The target was a head-tail adaptor protein from Brevundimonas.

Target sequence: MMSFAGRVARMQDAVFQTLGEDADWAGFPDPVRVRYREFDAVEGFGGSQVLVADRVIMVRRSEIQSPVDGDLVVLVASGRRFRVTGDPKIDRKGRWVCVVAEE

Starting nanobody (both chains numbered sequentially): EVQLQESGGGLVQAGGSLRLSCAASGSISNIISNGWYRQAPGKQREVVAVIGVGGRINYVDSVKGRFTISRDNAKNTVYLQMNSLKPEDTAVYYCNVKYVRGGLRNEWGKGTLVTVSS

A model of the two together, with the target as the first chain:
Amino acid sequence: MMSFAGRVARMQDAVFQTLGEDADWAGFPDPVRVRYREFDAVEGFGGSQVLVADRVIMVRRSEIQSPVDGDLVVLVASGRRFRVTGDPKIDRKGRWVCVVAEE
Amino acid sequence: EVQLQESGGGLVQAGGSLRLSCAASGSISNIISNGWYRQAPGKQREVVAVIGVGGRINYVDSVKGRFTISRDNAKNTVYLQMNSLKPEDTAVYYCNVKYVRGGLRNEWGKGTLVTVSS
């Protein structure tokens, strides 16, 4: 019987295969499956709130073990280039969440 | 419209060293990575080393510690230093550049033969 952690990993594999897209992670020879997402974030400036869209690329730890600030990621279908900014975080589902800036 | 030219191949005894160079002619913007690949007779082309524009490097396990990829951005040239060569390293070595132009593009060199005798 597969463990709970193993079942979560299988579910995330299916999500990335179905809902993800191929990306070239510069320095890796083979494409990886990523999910590109935009999230709204709220920033306070002098007592007012401003919505700021965060852009993230998510990738499973099984495909990219240690993403780092400065990594270049290119979505294969569109050719859009993104640079990882700051320190990526691993979430509870075992996915790296990388804040990115489009170049 | 970009052309890649490898050089530095040749015949060398096992344990020897070679330095391969890959010069790019023409203008390339939006470079993602450079790589070295090899193809031995009767086998499929395989990755040897890849260097990303952000500095991330990956090697195939069989060459780790023996081969070093590097890039001179000013000269648009990529190098592969091959030390402690073995007969199983015998292959045609190809350089590669990945870049963006409307989409992901690959350009390949014509190859340079490396023969390692026992």

Every structure and outcome described here was computed, and none was measured.

The first candidate, G52R in the nanobody's CDR2, was predicted to be strongly deleterious. G52 had made only glancing contact with A26 and G27 in a target loop, and with arginine there the binder could not be placed reliably. Glycine has no side chain, so the likely difficulty was fitting a long, charged one so close to that loop.

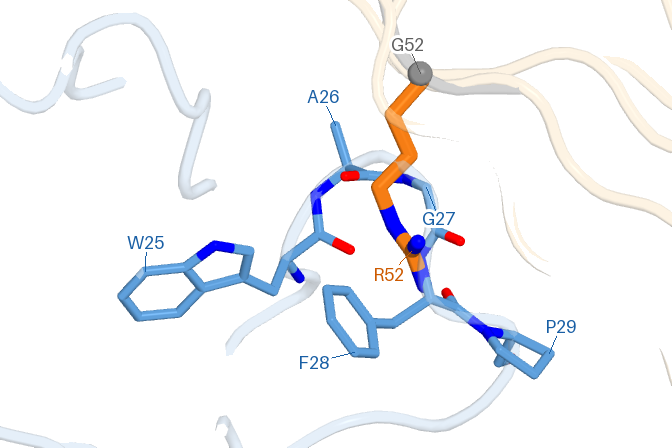
G52R laid onto the earlier pose near target residues W25 to P29, with the old side chain gray, the new one orange and the target's residues blue. Here and below, any dashes link polar atoms that lie close in one sampled model; the text follows the consensus of the predictions, so the two can differ.

Predicted affinity decreased sharply with N58D, also in CDR2. N58 had hydrogen-bonded to the backbone of target G27 and rested against F28, whereas the mutant gave no dependable model of the complex. Aspartate has nearly the same shape as asparagine, but it is charged and its side chain cannot donate a hydrogen bond. Either difference could have mattered here.

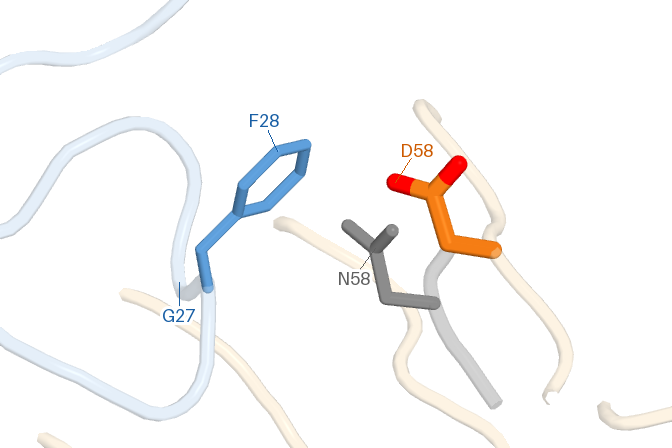
N58D with target G27 and F28.

In CDR1, I32R brought a large decrease in predicted affinity. I32 had sat against a hydrophobic patch formed by target A26, L72 and V74, and without it the binding mode was uncertain. Arginine probably suited that patch poorly, since burying its charge is costly without a partner.

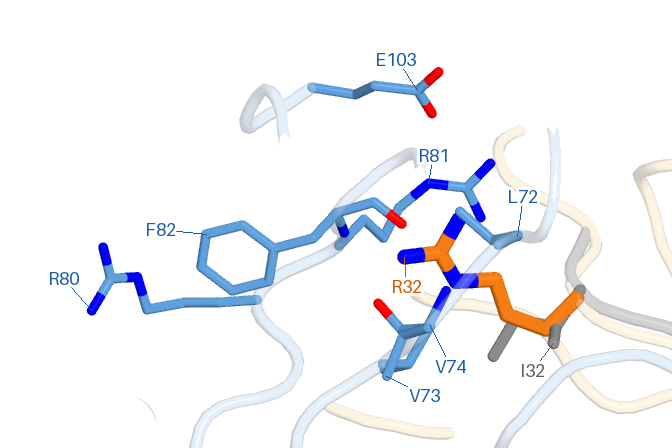
I32R laid onto the earlier pose, with target L72, V74, R81 and neighbouring residues.

R56K in CDR2 was predicted to be highly deleterious. R56 had lain against target F28, hydrogen-bonded to the backbone of S66 and formed a salt bridge with D71. Lysine kept the positive charge but yielded no trustworthy pose, which suggested that the site needed the broad, flat guanidinium group of arginine to reach these partners together.

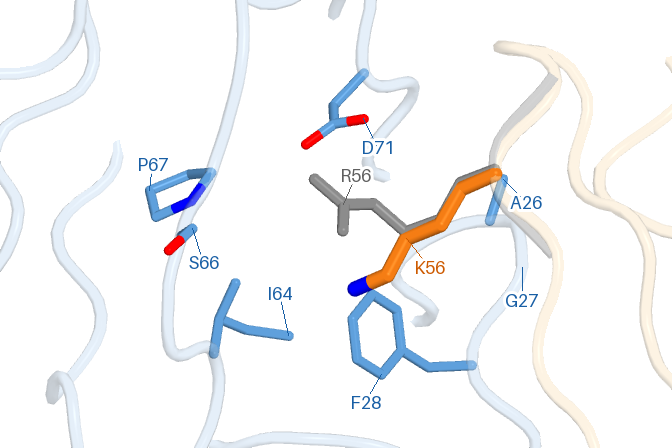
R56K laid onto the earlier pose, with target F28, S66, D71 and nearby residues.

The CDR2 mutation G54L was predicted to be neutral. G54 had grazed target G70 and R83, and leucine added only a light contact with L72. Elsewhere, binder L104 gained a main-chain hydrogen bond with target V76, but the backbones of binder N30 and I31 lost their bonds to target R81, and binder V53 no longer packed against L72. These changes may have offset one another, and the starting design remained the current lead.

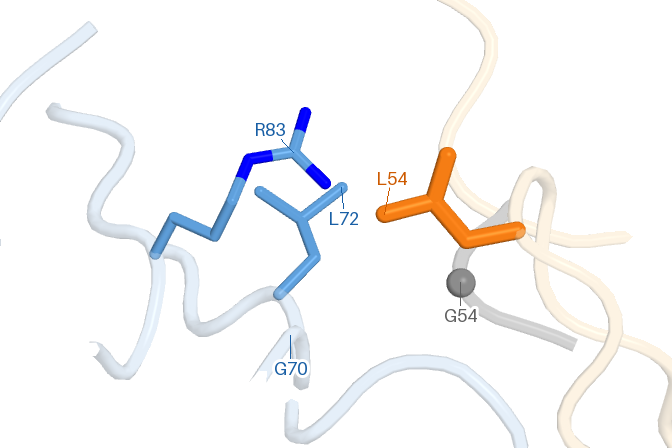
G54L with target G70, L72 and R83.

With V53S, one position earlier in CDR2, predicted affinity decreased. Valine had been nestled against target L72, and the serine variant had no well-defined placement. A small polar side chain was presumably a poor replacement for a branched hydrocarbon facing a leucine.

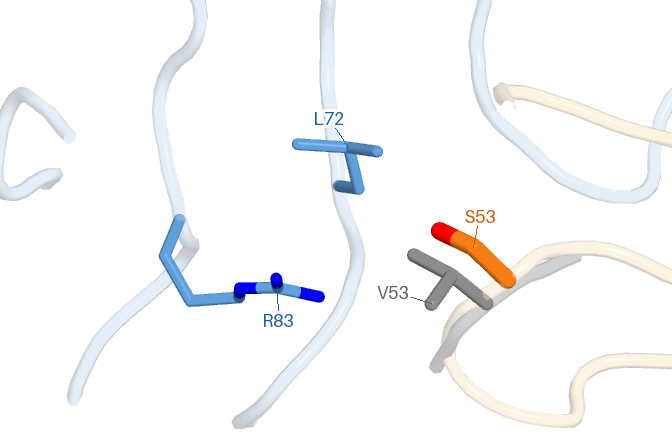
V53S with target L72 and R83.

K98Y, in CDR3, was predicted to be severely deleterious. K98 had made a salt bridge with target D24 and a hydrogen bond to the backbone of P29. No reliable complex emerged with tyrosine, whose neutral, bulky ring could not supply the salt bridge and probably could not follow the flexible lysine's path to the backbone.

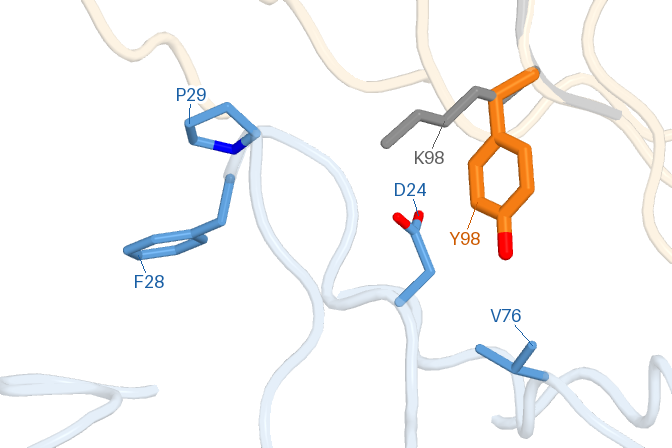
K98Y laid onto the earlier pose, with target D24, F28, P29 and V76.

Predicted affinity increased with G54S in CDR2. Where glycine had skimmed target G70 and R83, serine also brushed A26, D71 and L72. These contacts were all light and included no new hydrogen bond, so they explained the gain only partly. Given the neutral result with leucine, a small polar residue may simply have fitted this spot with less disturbance. This candidate became the current lead.

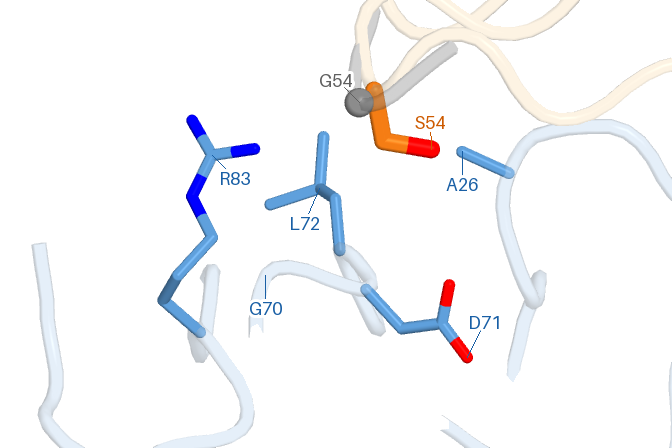
G54S with target A26, G70, D71, L72 and R83.

I32K, made in CDR1 of that lead, caused predicted affinity to decrease steeply. The isoleucine had been in close contact with target A26 and V74, and the lysine variant could not be positioned with any certainty. Together with the arginine result, this suggested that the hydrophobic patch did not accept a long, positively charged side chain.

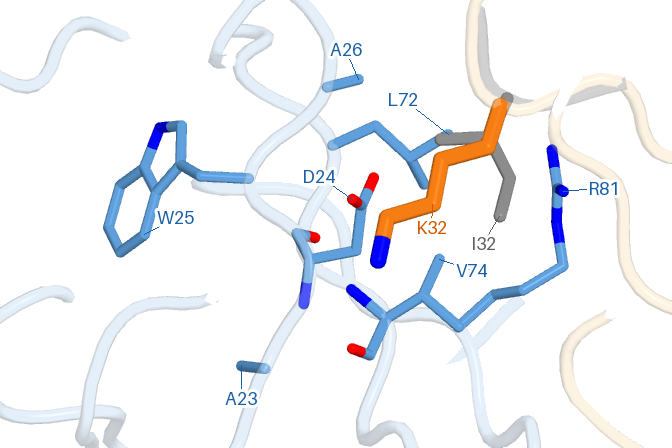
I32K laid onto the earlier pose, with target A26, L72, V74 and surrounding residues.

The next candidate combined I51L in CDR2 with G102E in CDR3 and was predicted to be strongly deleterious. Binder I51 had only just reached target G27, and binder G102 had only just reached S78, yet the double mutant had no credible pose. Such slight contacts did not explain the loss. Altered packing within CDR2 or a new negative charge in CDR3 could have been responsible, and the two could not be separated.

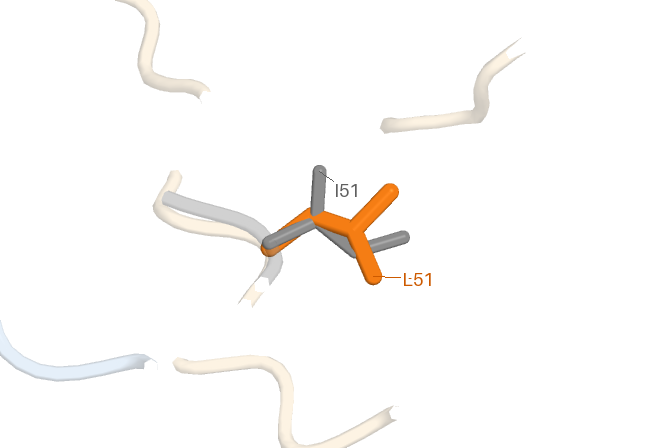
I51L, with no target residue close enough to be drawn.

A large decrease in predicted affinity followed G52W in CDR2. The glycine's faint contacts with target A26 and G27 gave way to an unresolved binding mode. Tryptophan is uncharged, so its resemblance to the arginine result pointed to bulk, or the loss of glycine's backbone freedom, as the shared problem.

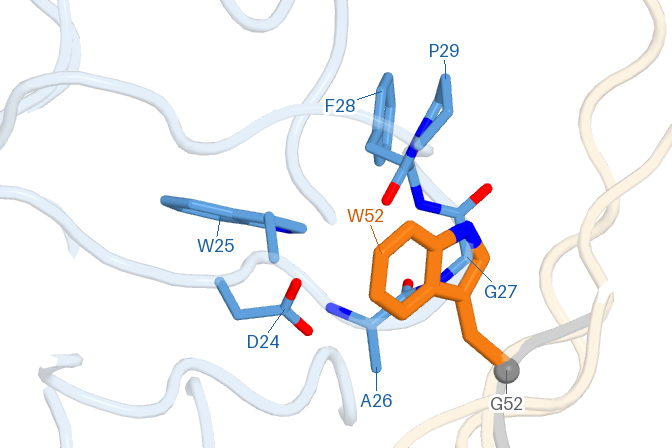
G52W laid onto the earlier pose, with target residues D24 to P29.

S33T in CDR1 and V100P in CDR3 were together predicted to be very deleterious. Binder S33 had lightly touched target G27, while binder V100 had leaned on V74, G79 and R81. The pair gave no dependable pose. Threonine adds a methyl group near the target loop, and proline restricts the backbone and removes its amide hydrogen, but neither mutation was tested alone.

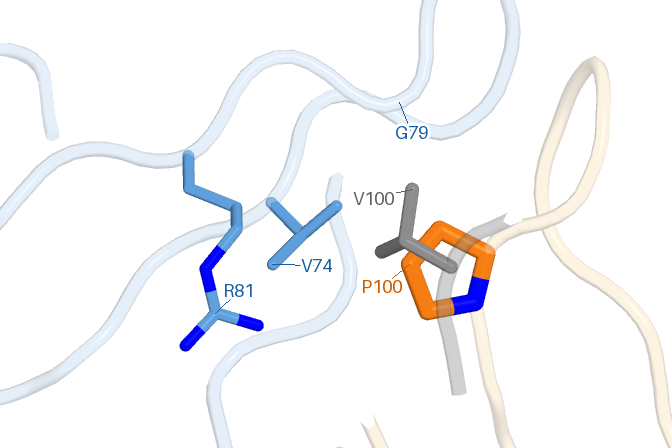
V100P with target V74, G79 and R81.

V100G on its own was predicted to be beneficial. It gave up the valine's packing against target V74, G79 and R81, and the backbone of G100 instead hydrogen-bonded to R81. Binder I32 regained contact with target L72, and binder R101 came to lie against target R81, although this brought like charges close together. Removing the side chain may have let CDR3 settle into a better fit, something proline would be unlikely to allow. The current lead now carried G54S and V100G.

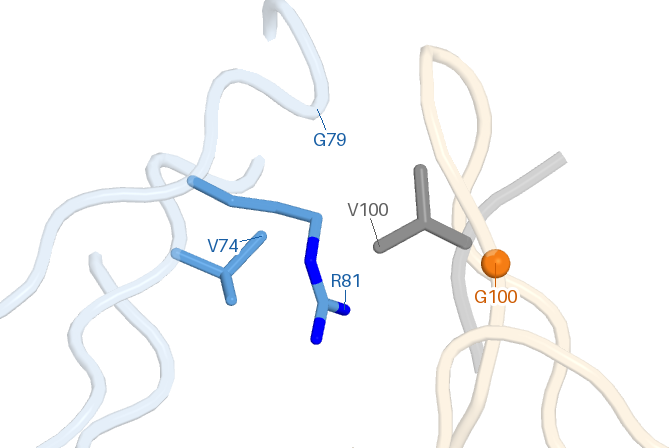
V100G with target V74, G79 and R81.

Further along CDR3, G102S increased predicted affinity. The glycine had flanked target S78 and G79 loosely, and the serine made no persistent contact with the target, so the contacts did not account for the gain. Serine might have narrowed the range of shapes open to the glycine-rich loop. The mutation was added to the current lead.

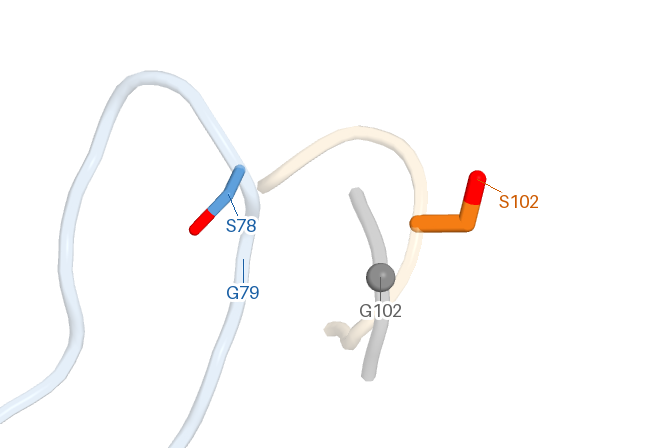
G102S with target S78 and G79.

S102N and G103I, introduced together in CDR3, were predicted to be beneficial. Neither position had held a lasting contact with the target. Afterwards, N102 formed a main-chain hydrogen bond with target G79 and binder L104 packed against the same glycine, while I103 still made no consistent contact. Because the new bond used only backbone atoms, a change in loop shape was a plausible explanation, though neither mutation could be credited alone. Both were carried into the current lead.

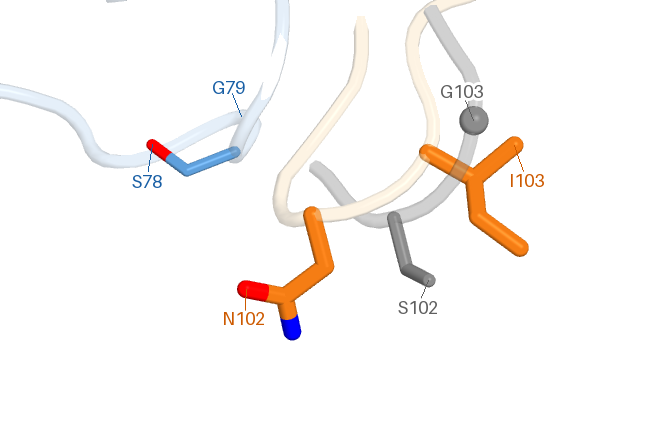
S102N and G103I with target S78 and G79.

Predicted affinity was essentially unchanged by I57V in CDR2. Isoleucine and valine both made marginal contact with target G27, and although neighbouring binder R56 lost its packing against G27, this had no evident cost. The extra carbon of isoleucine appeared to contribute little, and the current lead was kept.

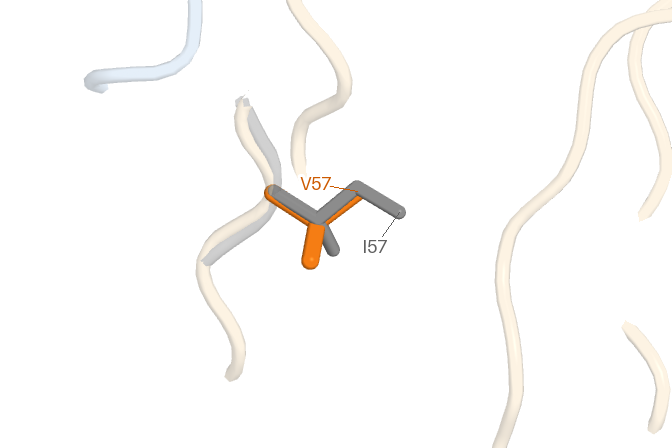
I57V, with no target residue near enough to be drawn.

I51F, also in CDR2, was predicted to be strongly deleterious. The isoleucine's slight contact with target G27 disappeared, the binder shifted on the target, and binder R56 no longer packed against G27. Since position 51 hardly met the target, the larger ring probably acted indirectly, by changing how CDR2 was supported. The earlier double mutant containing I51L was compatible with that idea but could not confirm it.

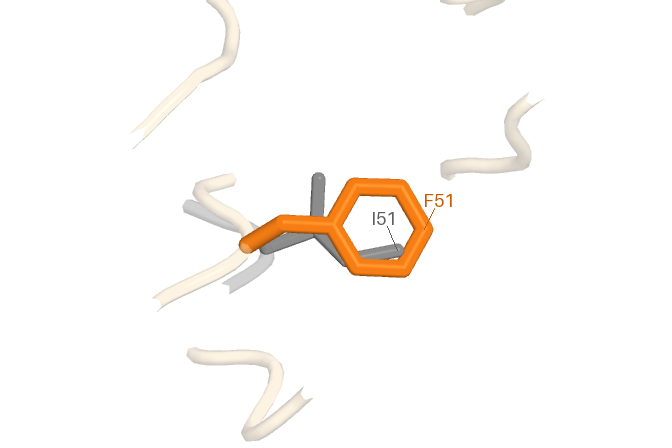
I51F with the old binder laid onto the new pose and no target residue close enough to be drawn.

G52L in CDR2 decreased predicted affinity greatly. In place of the glycine's light approach to target A26 and G27, there was again no reliable pose. Charged, aromatic and aliphatic replacements had now behaved alike, suggesting that this position had little room or needed a backbone conformation peculiar to glycine. Smaller replacements such as alanine were not tested.

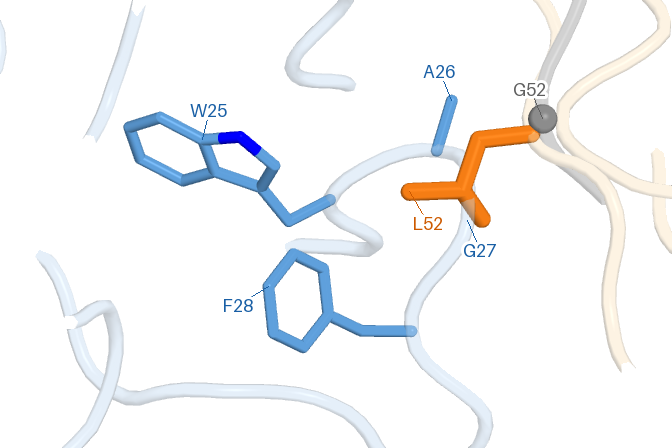
G52L laid onto the earlier pose, with target W25, A26, G27 and F28.

The best design was the candidate that introduced S102N and G103I. Relative to the start it carried G54S, V100G, G102N and G103I, its interface was modelled with confidence, and its predicted affinity was much higher.

Final sequence: EVQLQESGGGLVQAGGSLRLSCAASGSISNIISNGWYRQAPGKQREVVAVIGVSGRINYVDSVKGRFTISRDNAKNTVYLQMNSLKPEDTAVYYCNVKYGRNILRNEWGKGTLVTVSS

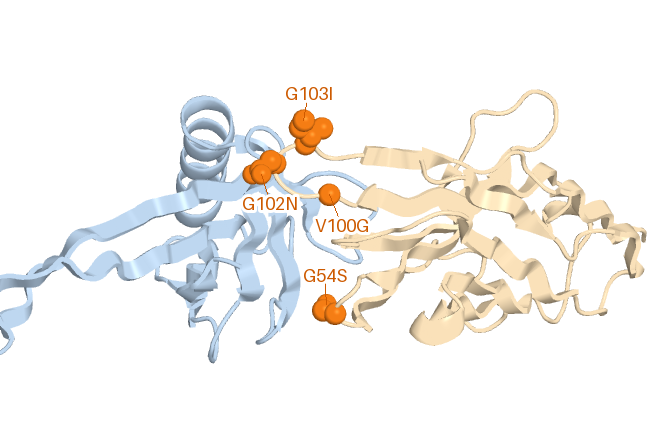
The whole final complex, with the target pale blue, the binder pale orange and the side chains that differ from the start as orange spheres.

For this target, the predictions favored a binder that fitted closely around the loop from A26 to P29. That meant glycine at binder position 52, asparagine at 58 to bond with the backbone of target G27, and arginine at 56 to engage target F28, S66 and D71. Lysine at binder position 98 supplied a positive charge for target D24 and a donor for the backbone of P29. The target's hydrophobic patch of A26, L72 and V74 was well served by branched nonpolar side chains at binder positions 32 and 53. Binder V47 and V50 against target P29, and L104 against target V74, V76 and G79, completed the nonpolar surface, though they were never varied.

Around target G79 and R81, the predictions favored backbone contacts. The main chains of binder N30, I31 and G100 bonded to R81, and that of N102 bonded to G79. Glycine was preferred to valine at binder position 100, asparagine and isoleucine worked as a pair at 102 and 103, and serine was preferred at 54. The binder changes to avoid, by the same predictions, were bulk at 52, an aromatic ring at 51 or 98, positive charge at 32, a small polar residue at 53, and even the seemingly conservative R56K and N58D.